A minibinder for a Bacteroidota tRNA methyltransferase

A tryptophan, with a phenylalanine right beside it, marked the site we will look at today on tRNA (guanosine(18)-2'-O)-methyltransferase from Bacteroidota. Every structure here was computed, and every verdict came from prediction rather than a binding measurement.

Here is the target, possibly a single domain of the enzyme: MLSKNRIKYIRSLEMKKYRKAEKAFLAEGNKLVHDLLGHFSCKLLVATTSWLEANPRLIAQETIEVSPEELSRASLLKTPQEVLAVFEIPSYTRDDTLPARSLCLALDDVQDPGNLGTIIRIADWFGITHIFCSQGTVDAFNPKTVQATMGALARVKLHYCDLKEFIRTQAARHVPVFGTFLDGGNIYSQELSDHGVIVMGNEGNGVSQEVEALVSHKLLIPNYPQGQETSESLNVAVATAIVCAEFRRRMS

And here is the starting binder, 85 residues long: RRREELRELMERIIRLFARRYDKLQEDGDDEEAAELFDKFIEIYVAYVRFDGPDFTDEEEDELLEKARDFLDELEDWLDDDDDDQ

Structure prediction before any mutation:
Amino acid sequence: MLSKNRIKYIRSLEMKKYRKAEKAFLAEGNKLVHDLLGHFSCKLLVATTSWLEANPRLIAQETIEVSPEELSRASLLKTPQEVLAVFEIPSYTRDDTLPARSLCLALDDVQDPGNLGTIIRIADWFGITHIFCSQGTVDAFNPKTVQATMGALARVKLHYCDLKEFIRTQAARHVPVFGTFLDGGNIYSQELSDHGVIVMGNEGNGVSQEVEALVSHKLLIPNYPQGQETSESLNVAVATAIVCAEFRRRMS
Amino acid sequence: RRREELRELMERIIRLFARRYDKLQEDGDDEEAAELFDKFIEIYVAYVRFDGPDFTDEEEDELLEKARDFLDELEDWLDDDDDDQ
Repeated sequence: MLSKNRIKYIRSLEMKKYRKAEKAFLAEGNKLVHDLLGHFSCKLLVATTSWLEANPRLIAQETIEVSPEELSRASLLKTPQEVLAVFEIPSYTRDDTLPARSLCLALDDVQDPGNLGTIIRIADWFGITHIFCSQGTVDAFNPKTVQATMGALARVKLHYCDLKEFIRTQAARHVPVFGTFLDGGNIYSQELSDHGVIVMGNEGNGVSQEVEALVSHKLLIPNYPQGQETSESLNVAVATAIVCAEFRRRMS
Repeated sequence: RRREELRELMERIIRLFARRYDKLQEDGDDEEAAELFDKFIEIYVAYVRFDGPDFTDEEEDELLEKARDFLDELEDWLDDDDDDQ
């Protein structure tokens, strides 16, 4: 039985202030919840009988068996599946020495939850396990972001920080800092490294001037929109995939 | 080789994929967006490997066919979207 107070609690996690106060985030979906249960501490699991029978060894602090109708009342999805779960938000320790020996992403005011979720999946795909985010970047535990990661959030750690200071620290350590700009050099002809920081910017405004001033290597993704007068720009998640793929191609 | 054809296909694919991906995200179609992204990344990763010494003529033909098929899928979506406008 799912009480009205429980439904209110679950749905409140759509708002950042309640996620912060409860140190909790919401995930929904048969595969997504199953994948996250191995990696995050589950405070509350709400599922149909059929899903629980198919997943008998899963552990949560509290499990509530519900009808599909009850689940639908708590769900934030337009088409609810058979399970939703409330997980504890982990506390990550930041290691500023990582970019000297591994490839990391830095996100300067990425505001769309779908874009962030996709960037997290891209990072996972290319073996980038740490992302450093400006405070203006959308919360990684936003329910829409969580859904868009398709489970990659379990393997990729996000660190929210003063991005300008983080990048300045890396520059002072002679760690290469890369970013994409319309006045950058063709990425396919530039010297790239197997470590450092790749900066991706705001969906509309790109990388801020303050962060741009700290970038040591300006890159251009050629042929988009090369030589065209257009308002169209490459989606930041797609640009991230292209950049990461080229960095990893060089490492083979 | 067909290197120039593949480059031209990929430039169009990137542009059209980005438009469709944005639309799917705006509409909240997260699973379809993820599936489309997976198709894109598979082709793009193969494309960046294309210069490798182990890339056979058969692999070139397969990549070109996959790229053409994906572009057709993206173009079909764009035609439907324009009709809705």

The binder met the site with two helices. From the first, Phe17 lay against the target's Val238, while Tyr21 and Asp22 hydrogen bonded to the target's Thr118 and Asn235. From the second, Ile41 rested on that aromatic pair, Trp125 and Phe126, and Asp38 formed a salt bridge with the target's Arg121. Each candidate carried one substitution in the binder and was compared with the best design so far.

We began with Ala18Phe, in the first helix, where alanine only grazed the target's Leu234 and Val238. When it was introduced, what we saw was looser predicted binding. The complex could no longer be modelled with confidence, perhaps because there was too little room for a ring.

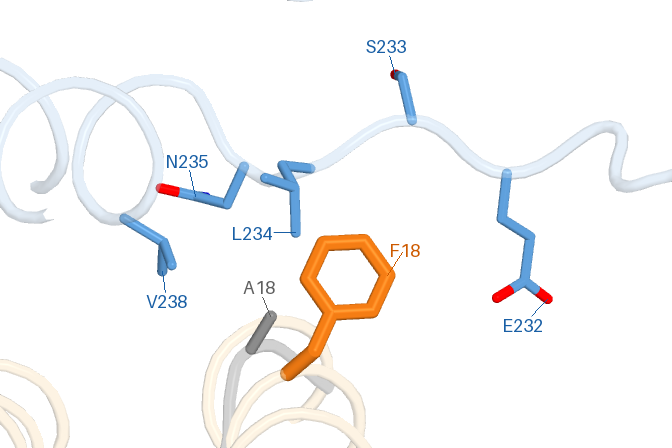
Ala18Phe near the target's Leu234, Asn235 and Val238, with the old side chain gray, the new one orange and target residues blue. The close-ups each come from a single predicted structure, whose polar contacts are dashed; the text follows the consensus of the predictions, so the two can differ.

Ala34Tyr changed a second-helix residue that touched the target's Met150. With the starting design as the baseline, predicted affinity stayed about level. Tyrosine leaned on the target's Ala148 instead, while the binder's Phe37 lost Ala241 and its Ile41 lost Phe126. The larger side chain seemed to trade contacts without profit.

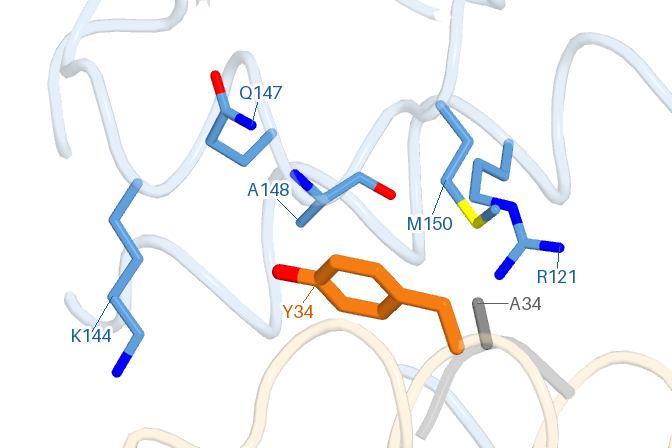
Ala34Tyr with the target's Ala148 and Met150.

Tyr21Pro replaced the first-helix tyrosine that both lay against and hydrogen bonded to the target's Thr118. The predicted effect was much weaker binding, and no reliable arrangement of the complex emerged. Proline lacks the ring and hydroxyl of tyrosine and also disrupts helices, so either the lost contact or a distorted backbone could have been responsible.

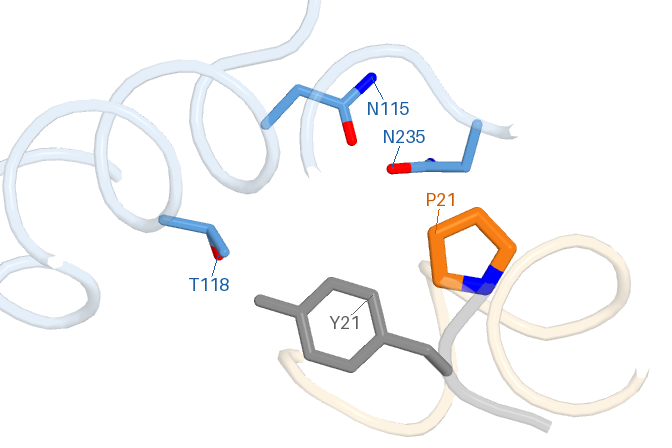
Tyr21Pro with the target's Asn115, Thr118 and Asn235.

Val48Gln came further along the second helix, where valine sat against the target's Arg249. According to the structural model, binding was essentially unaffected. Glutamine kept that contact, suggesting that a neutral polar group was acceptable here but added little.

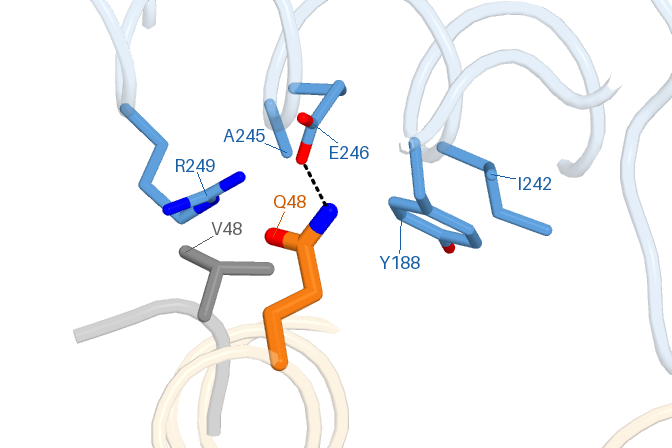
Val48Gln with the target's Tyr188, Glu246 and Arg249.

Tyr44Phe removed a hydroxyl from the second helix. The tyrosine had hydrogen bonded to the target's Tyr188, with its ring against Ile242 and Ala245. With phenylalanine in place, the binder was predicted to bind worse, and its placement became uncertain. A wholly nonpolar ring may have been a poor match for a spot bordered by the target's own hydroxyl.

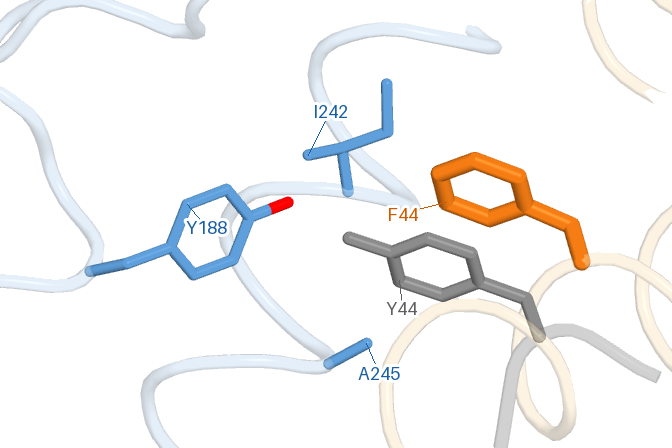
Tyr44Phe with the target's Tyr188, Ile242 and Ala245.

Glu11His altered a first-helix residue with no lasting hold on the target. On introducing it, we saw steady predicted binding. Histidine reached the target's Tyr224, and the binder's Asp27 gained a backbone hydrogen bond to Lys78, but these apparently counted for little. The starting design remained the best design so far.

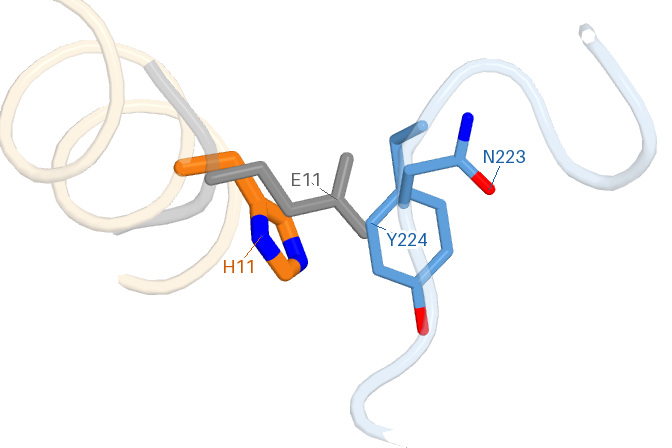
Glu11His with the target's Asn223 and Tyr224.

Tyr44His returned to the tyrosine that linked the target's Tyr188, Ile242 and Ala245. Against the starting design, it raised predicted affinity and was carried forward. Histidine kept only the Ile242 contact, and the binder's Ile41 slipped off Phe126, so the contacts did not explain the gain. Evidently the hydrogen bond to Tyr188 was dispensable. Perhaps what mattered was a ring with some polarity, which tyrosine and histidine share and phenylalanine lacks.

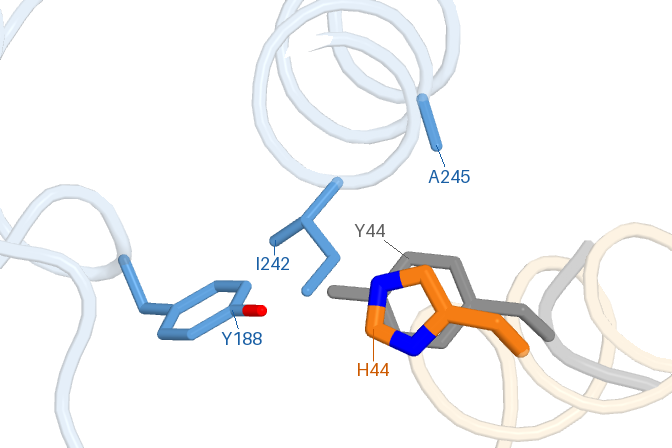
Tyr44His with the target's Tyr188, Ile242 and Ala245.

Ala18Ser came next, at an alanine that had no consistent target contact in the histidine design. The computed effect was stronger binding, and this became the best design so far. Serine nestled against the target's Leu234 and hydrogen bonded to the backbone of Asn235. The binder's Ile14 also reached Leu234 and Ile242, although its Asp30 lost a salt bridge with Lys144. Serine was presumably small enough to fit where phenylalanine had not, while offering the target's loop a hydroxyl that alanine could not.

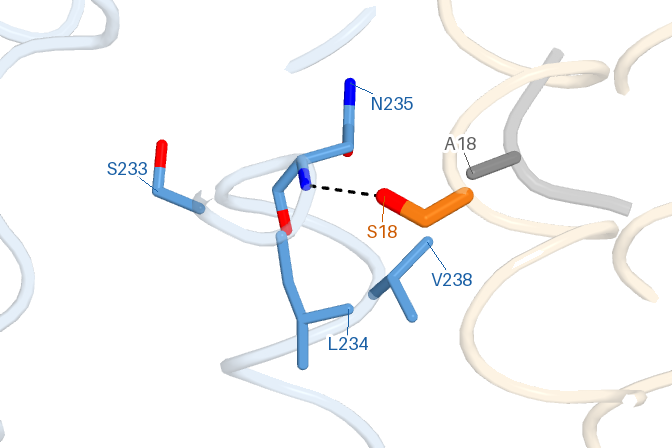
Ala18Ser with the target's Leu234, Asn235 and Val238.

Glu73Asp shortened an acidic side chain in the third helix, away from the target. In the structural model, binding was about unchanged. Aspartate made no contact either, and it preserved the charge.

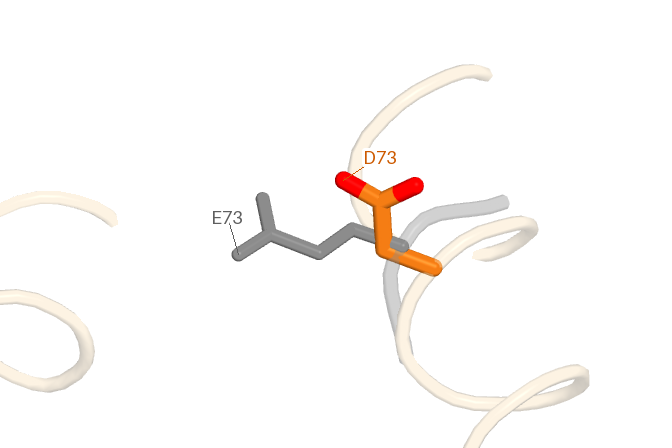
Glu73Asp, with no target residue near enough to draw.

His44Met exchanged the ring resting on the target's Ile242 for a flexible, nonpolar chain. With methionine there, the binder was expected to bind far worse. Methionine still touched Ile242. The binder's Ala34 and Phe37 lost Met150 and Ala241, while its Arg15 gained a hydrogen bond to the Tyr224 backbone and its Val45 reached Trp125. The second helix may have shifted, and the result again fitted a preference for a polar ring. Histidine stayed.

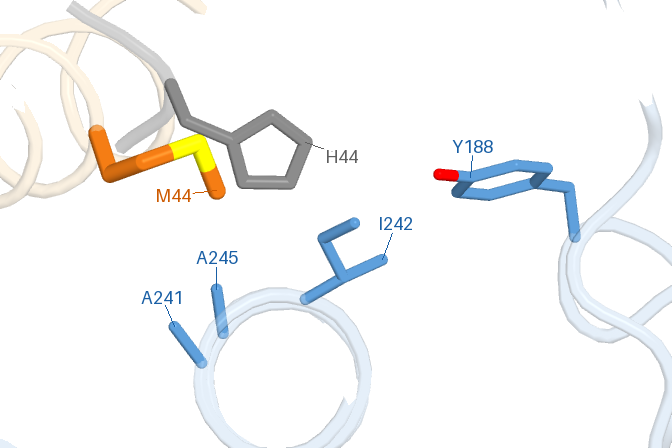
His44Met with the target's Tyr188, Ile242 and Ala245.

Val48Arg put a positive charge in place of the valine beside the target's Arg249. When it went in, we saw tighter predicted binding, and it joined Ser18 and His44 in the best design so far. Arginine stretched across to the target's Tyr188, despite the like charge of Arg249 close by. Elsewhere, the binder's Asp30 regained its Lys144 salt bridge and touched Ala148, and its Glu31 met Met150. Arginine often lies well against aromatic rings, and that, with the distant gains, may have outweighed the repulsion.

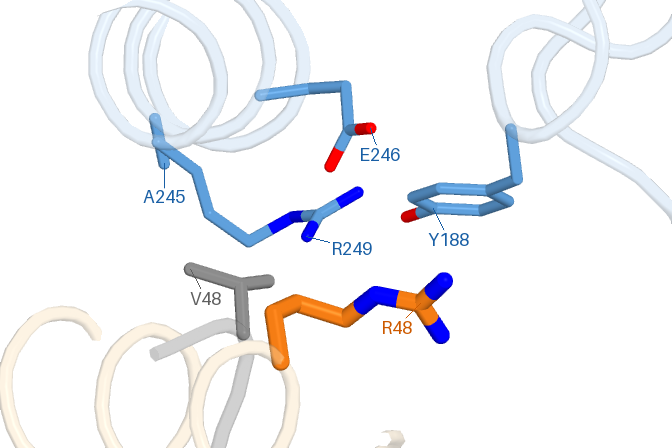
Val48Arg with the target's Tyr188, Glu246 and Arg249.

Arg48Met then swapped that arginine, lying against the target's Tyr188 and near Arg249, for a long uncharged side chain. Relative to the best design so far, it sharply lowered predicted affinity. Methionine touched both target residues, and the binder's Arg15 bonded to the Tyr224 backbone, but Asp30 and Glu31 lost their contacts with the target's Gln147, Ala148 and Met150. Reaching Tyr188 was therefore not enough. Since valine, glutamine and methionine all lack it, arginine's charged tip was the likely advantage, and we kept it.

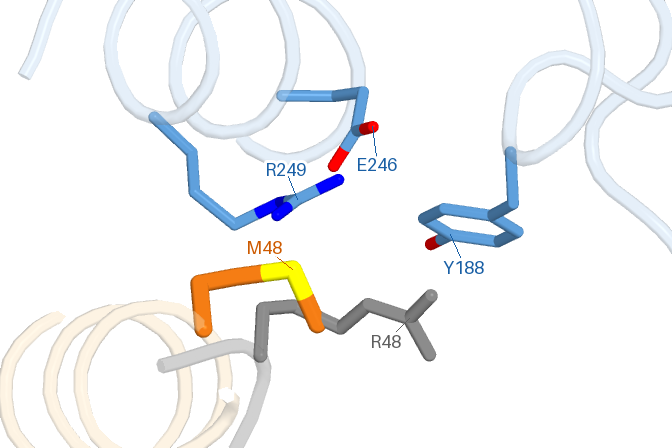
Arg48Met with the target's Tyr188, Glu246 and Arg249.

Arg7Asp reversed a charge early in the first helix, at a residue that did not engage the target. The expected effect was binding neither stronger nor weaker. Aspartate also stayed clear, probably too far away for its charge to matter.

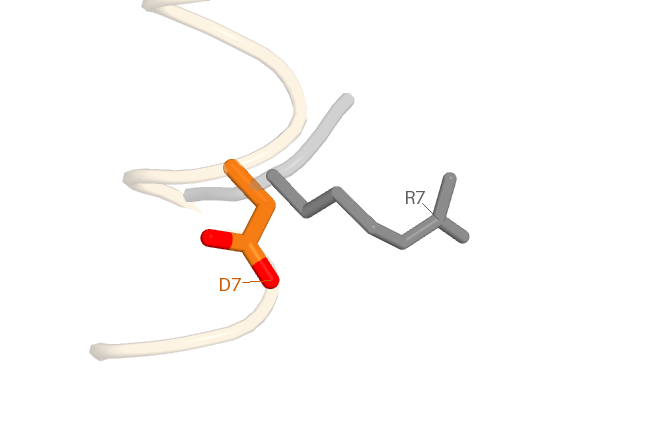
Arg7Asp, with no target residue in drawing range.

Glu8Arg made the opposite reversal next door, at another residue without a target partner. The model left binding roughly where it was. Arginine found no partner, and the binder's Asp30 let go of Gln147 and Ala148. That cautioned against blaming those Asp30 contacts alone for the drop with Arg48Met.

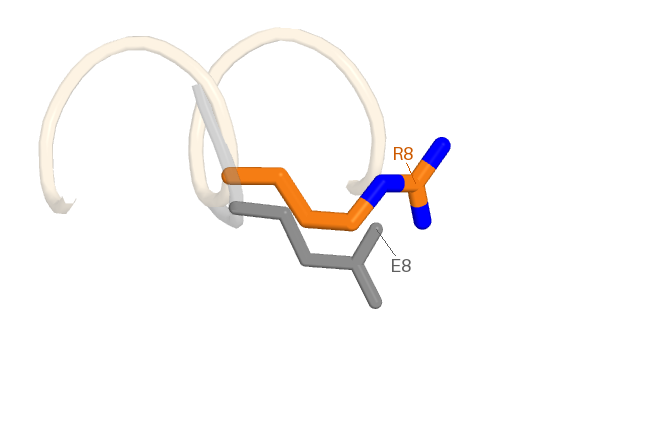
Glu8Arg, with no target residue close enough to show.

Asp22Asn neutralized the first-helix residue that hydrogen bonded to the target's Asn235. With it in place, the binder was predicted to bind about the same. Asparagine preserved the hydrogen bond, so the negative charge appeared unnecessary.

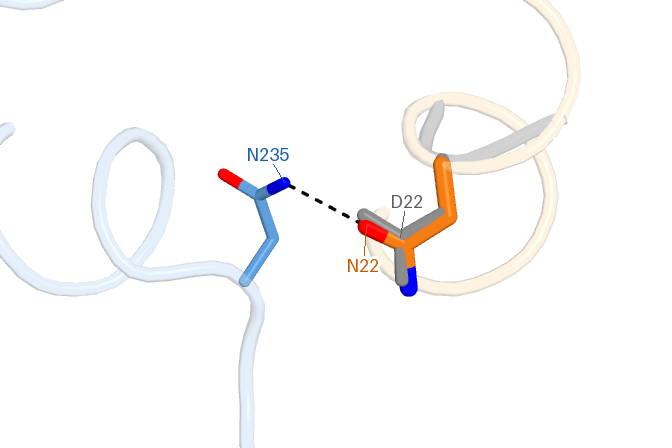
Asp22Asn with the target's Asn235.

Glu11Met revisited a glutamate that now just brushed the target's Asn223 and Tyr224. Introducing it gave steady predicted binding. Methionine settled against Tyr224 and Pro225, the binder's Arg15 bonded to the Tyr224 backbone, and its Arg19 touched Glu232. As with histidine here, extra contact along this target loop seemed to bring no benefit.

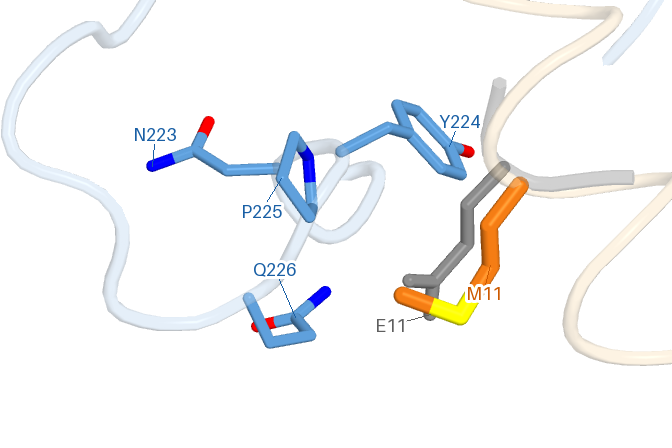
Glu11Met with the target's Asn223, Tyr224 and Pro225.

Arg49Asp reversed the charge of a second-helix residue at the fringe of the target's Arg249. Predicted affinity stayed near that of the best design so far. Aspartate only skimmed Arg249 too, and formed no salt bridge, presumably because the two were too loosely associated.

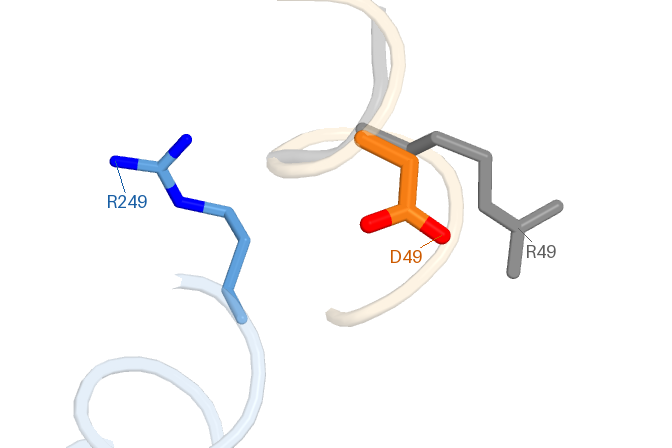
Arg49Asp with the target's Arg249.

Phe37Met changed a central second-helix residue, seated among the target's Thr118, Ile122, Ala237, Val238 and Ala241. According to the model, binding was largely unaffected. Methionine kept all but Ala241, which the binder's Ile41 picked up. The binder's Tyr21 also reached Val238, while its Asp30 lost Lys144 and Gln147. This patch seemed to need hydrophobic bulk more than an aromatic ring, and phenylalanine was retained.

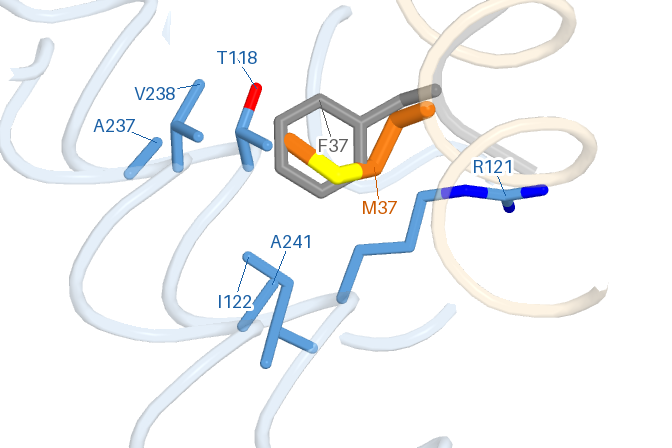
Phe37Met with the target's Thr118, Ile122, Ala237, Val238 and Ala241.

The best design overall carried Ala18Ser, Tyr44His and Val48Arg. It was predicted to bind far better than the starting design, with a confidently modelled interface.

Here is its sequence: RRREELRELMERIIRLFSRRYDKLQEDGDDEEAAELFDKFIEIHVAYRRFDGPDFTDEEEDELLEKARDFLDELEDWLDDDDDDQ

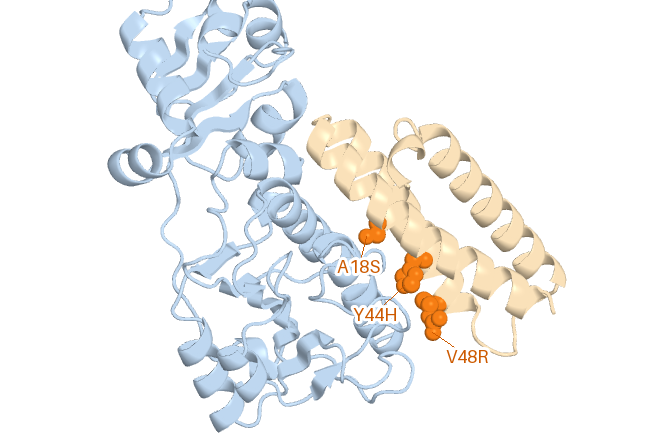
The final complex, with the target pale blue, the binder pale orange and the side chains that differ from the start as orange spheres.

So what did this target want from a binder? The predictions favored a hydrophobic center, with the binder's Ile14, Phe17, Phe37 and Phe40 covering the target's Leu234, Ile122, Val238 and Ile242, and Ile41 and Val45 against the Trp125 and Phe126 pair. Of these, only position 37 was varied, and methionine served about as well. Around that center, the binder's Tyr21 bonded to Thr118, aspartate or asparagine at 22 bonded to Asn235, and the untested Asp30 and Asp38 paired with Lys144 and Arg121.

The predicted gains came from polar side chains at particular binder positions: a small hydroxyl at 18 for the target's Asn235 backbone, histidine at 44 against Ile242, and arginine at 48 against Tyr188. The predictions argued against a bulky ring at 18, proline at 21, phenylalanine or methionine at 44, and methionine at 48. Substitutions at 7, 8, 11, 34, 49 and 73 made little difference, even when they added contacts.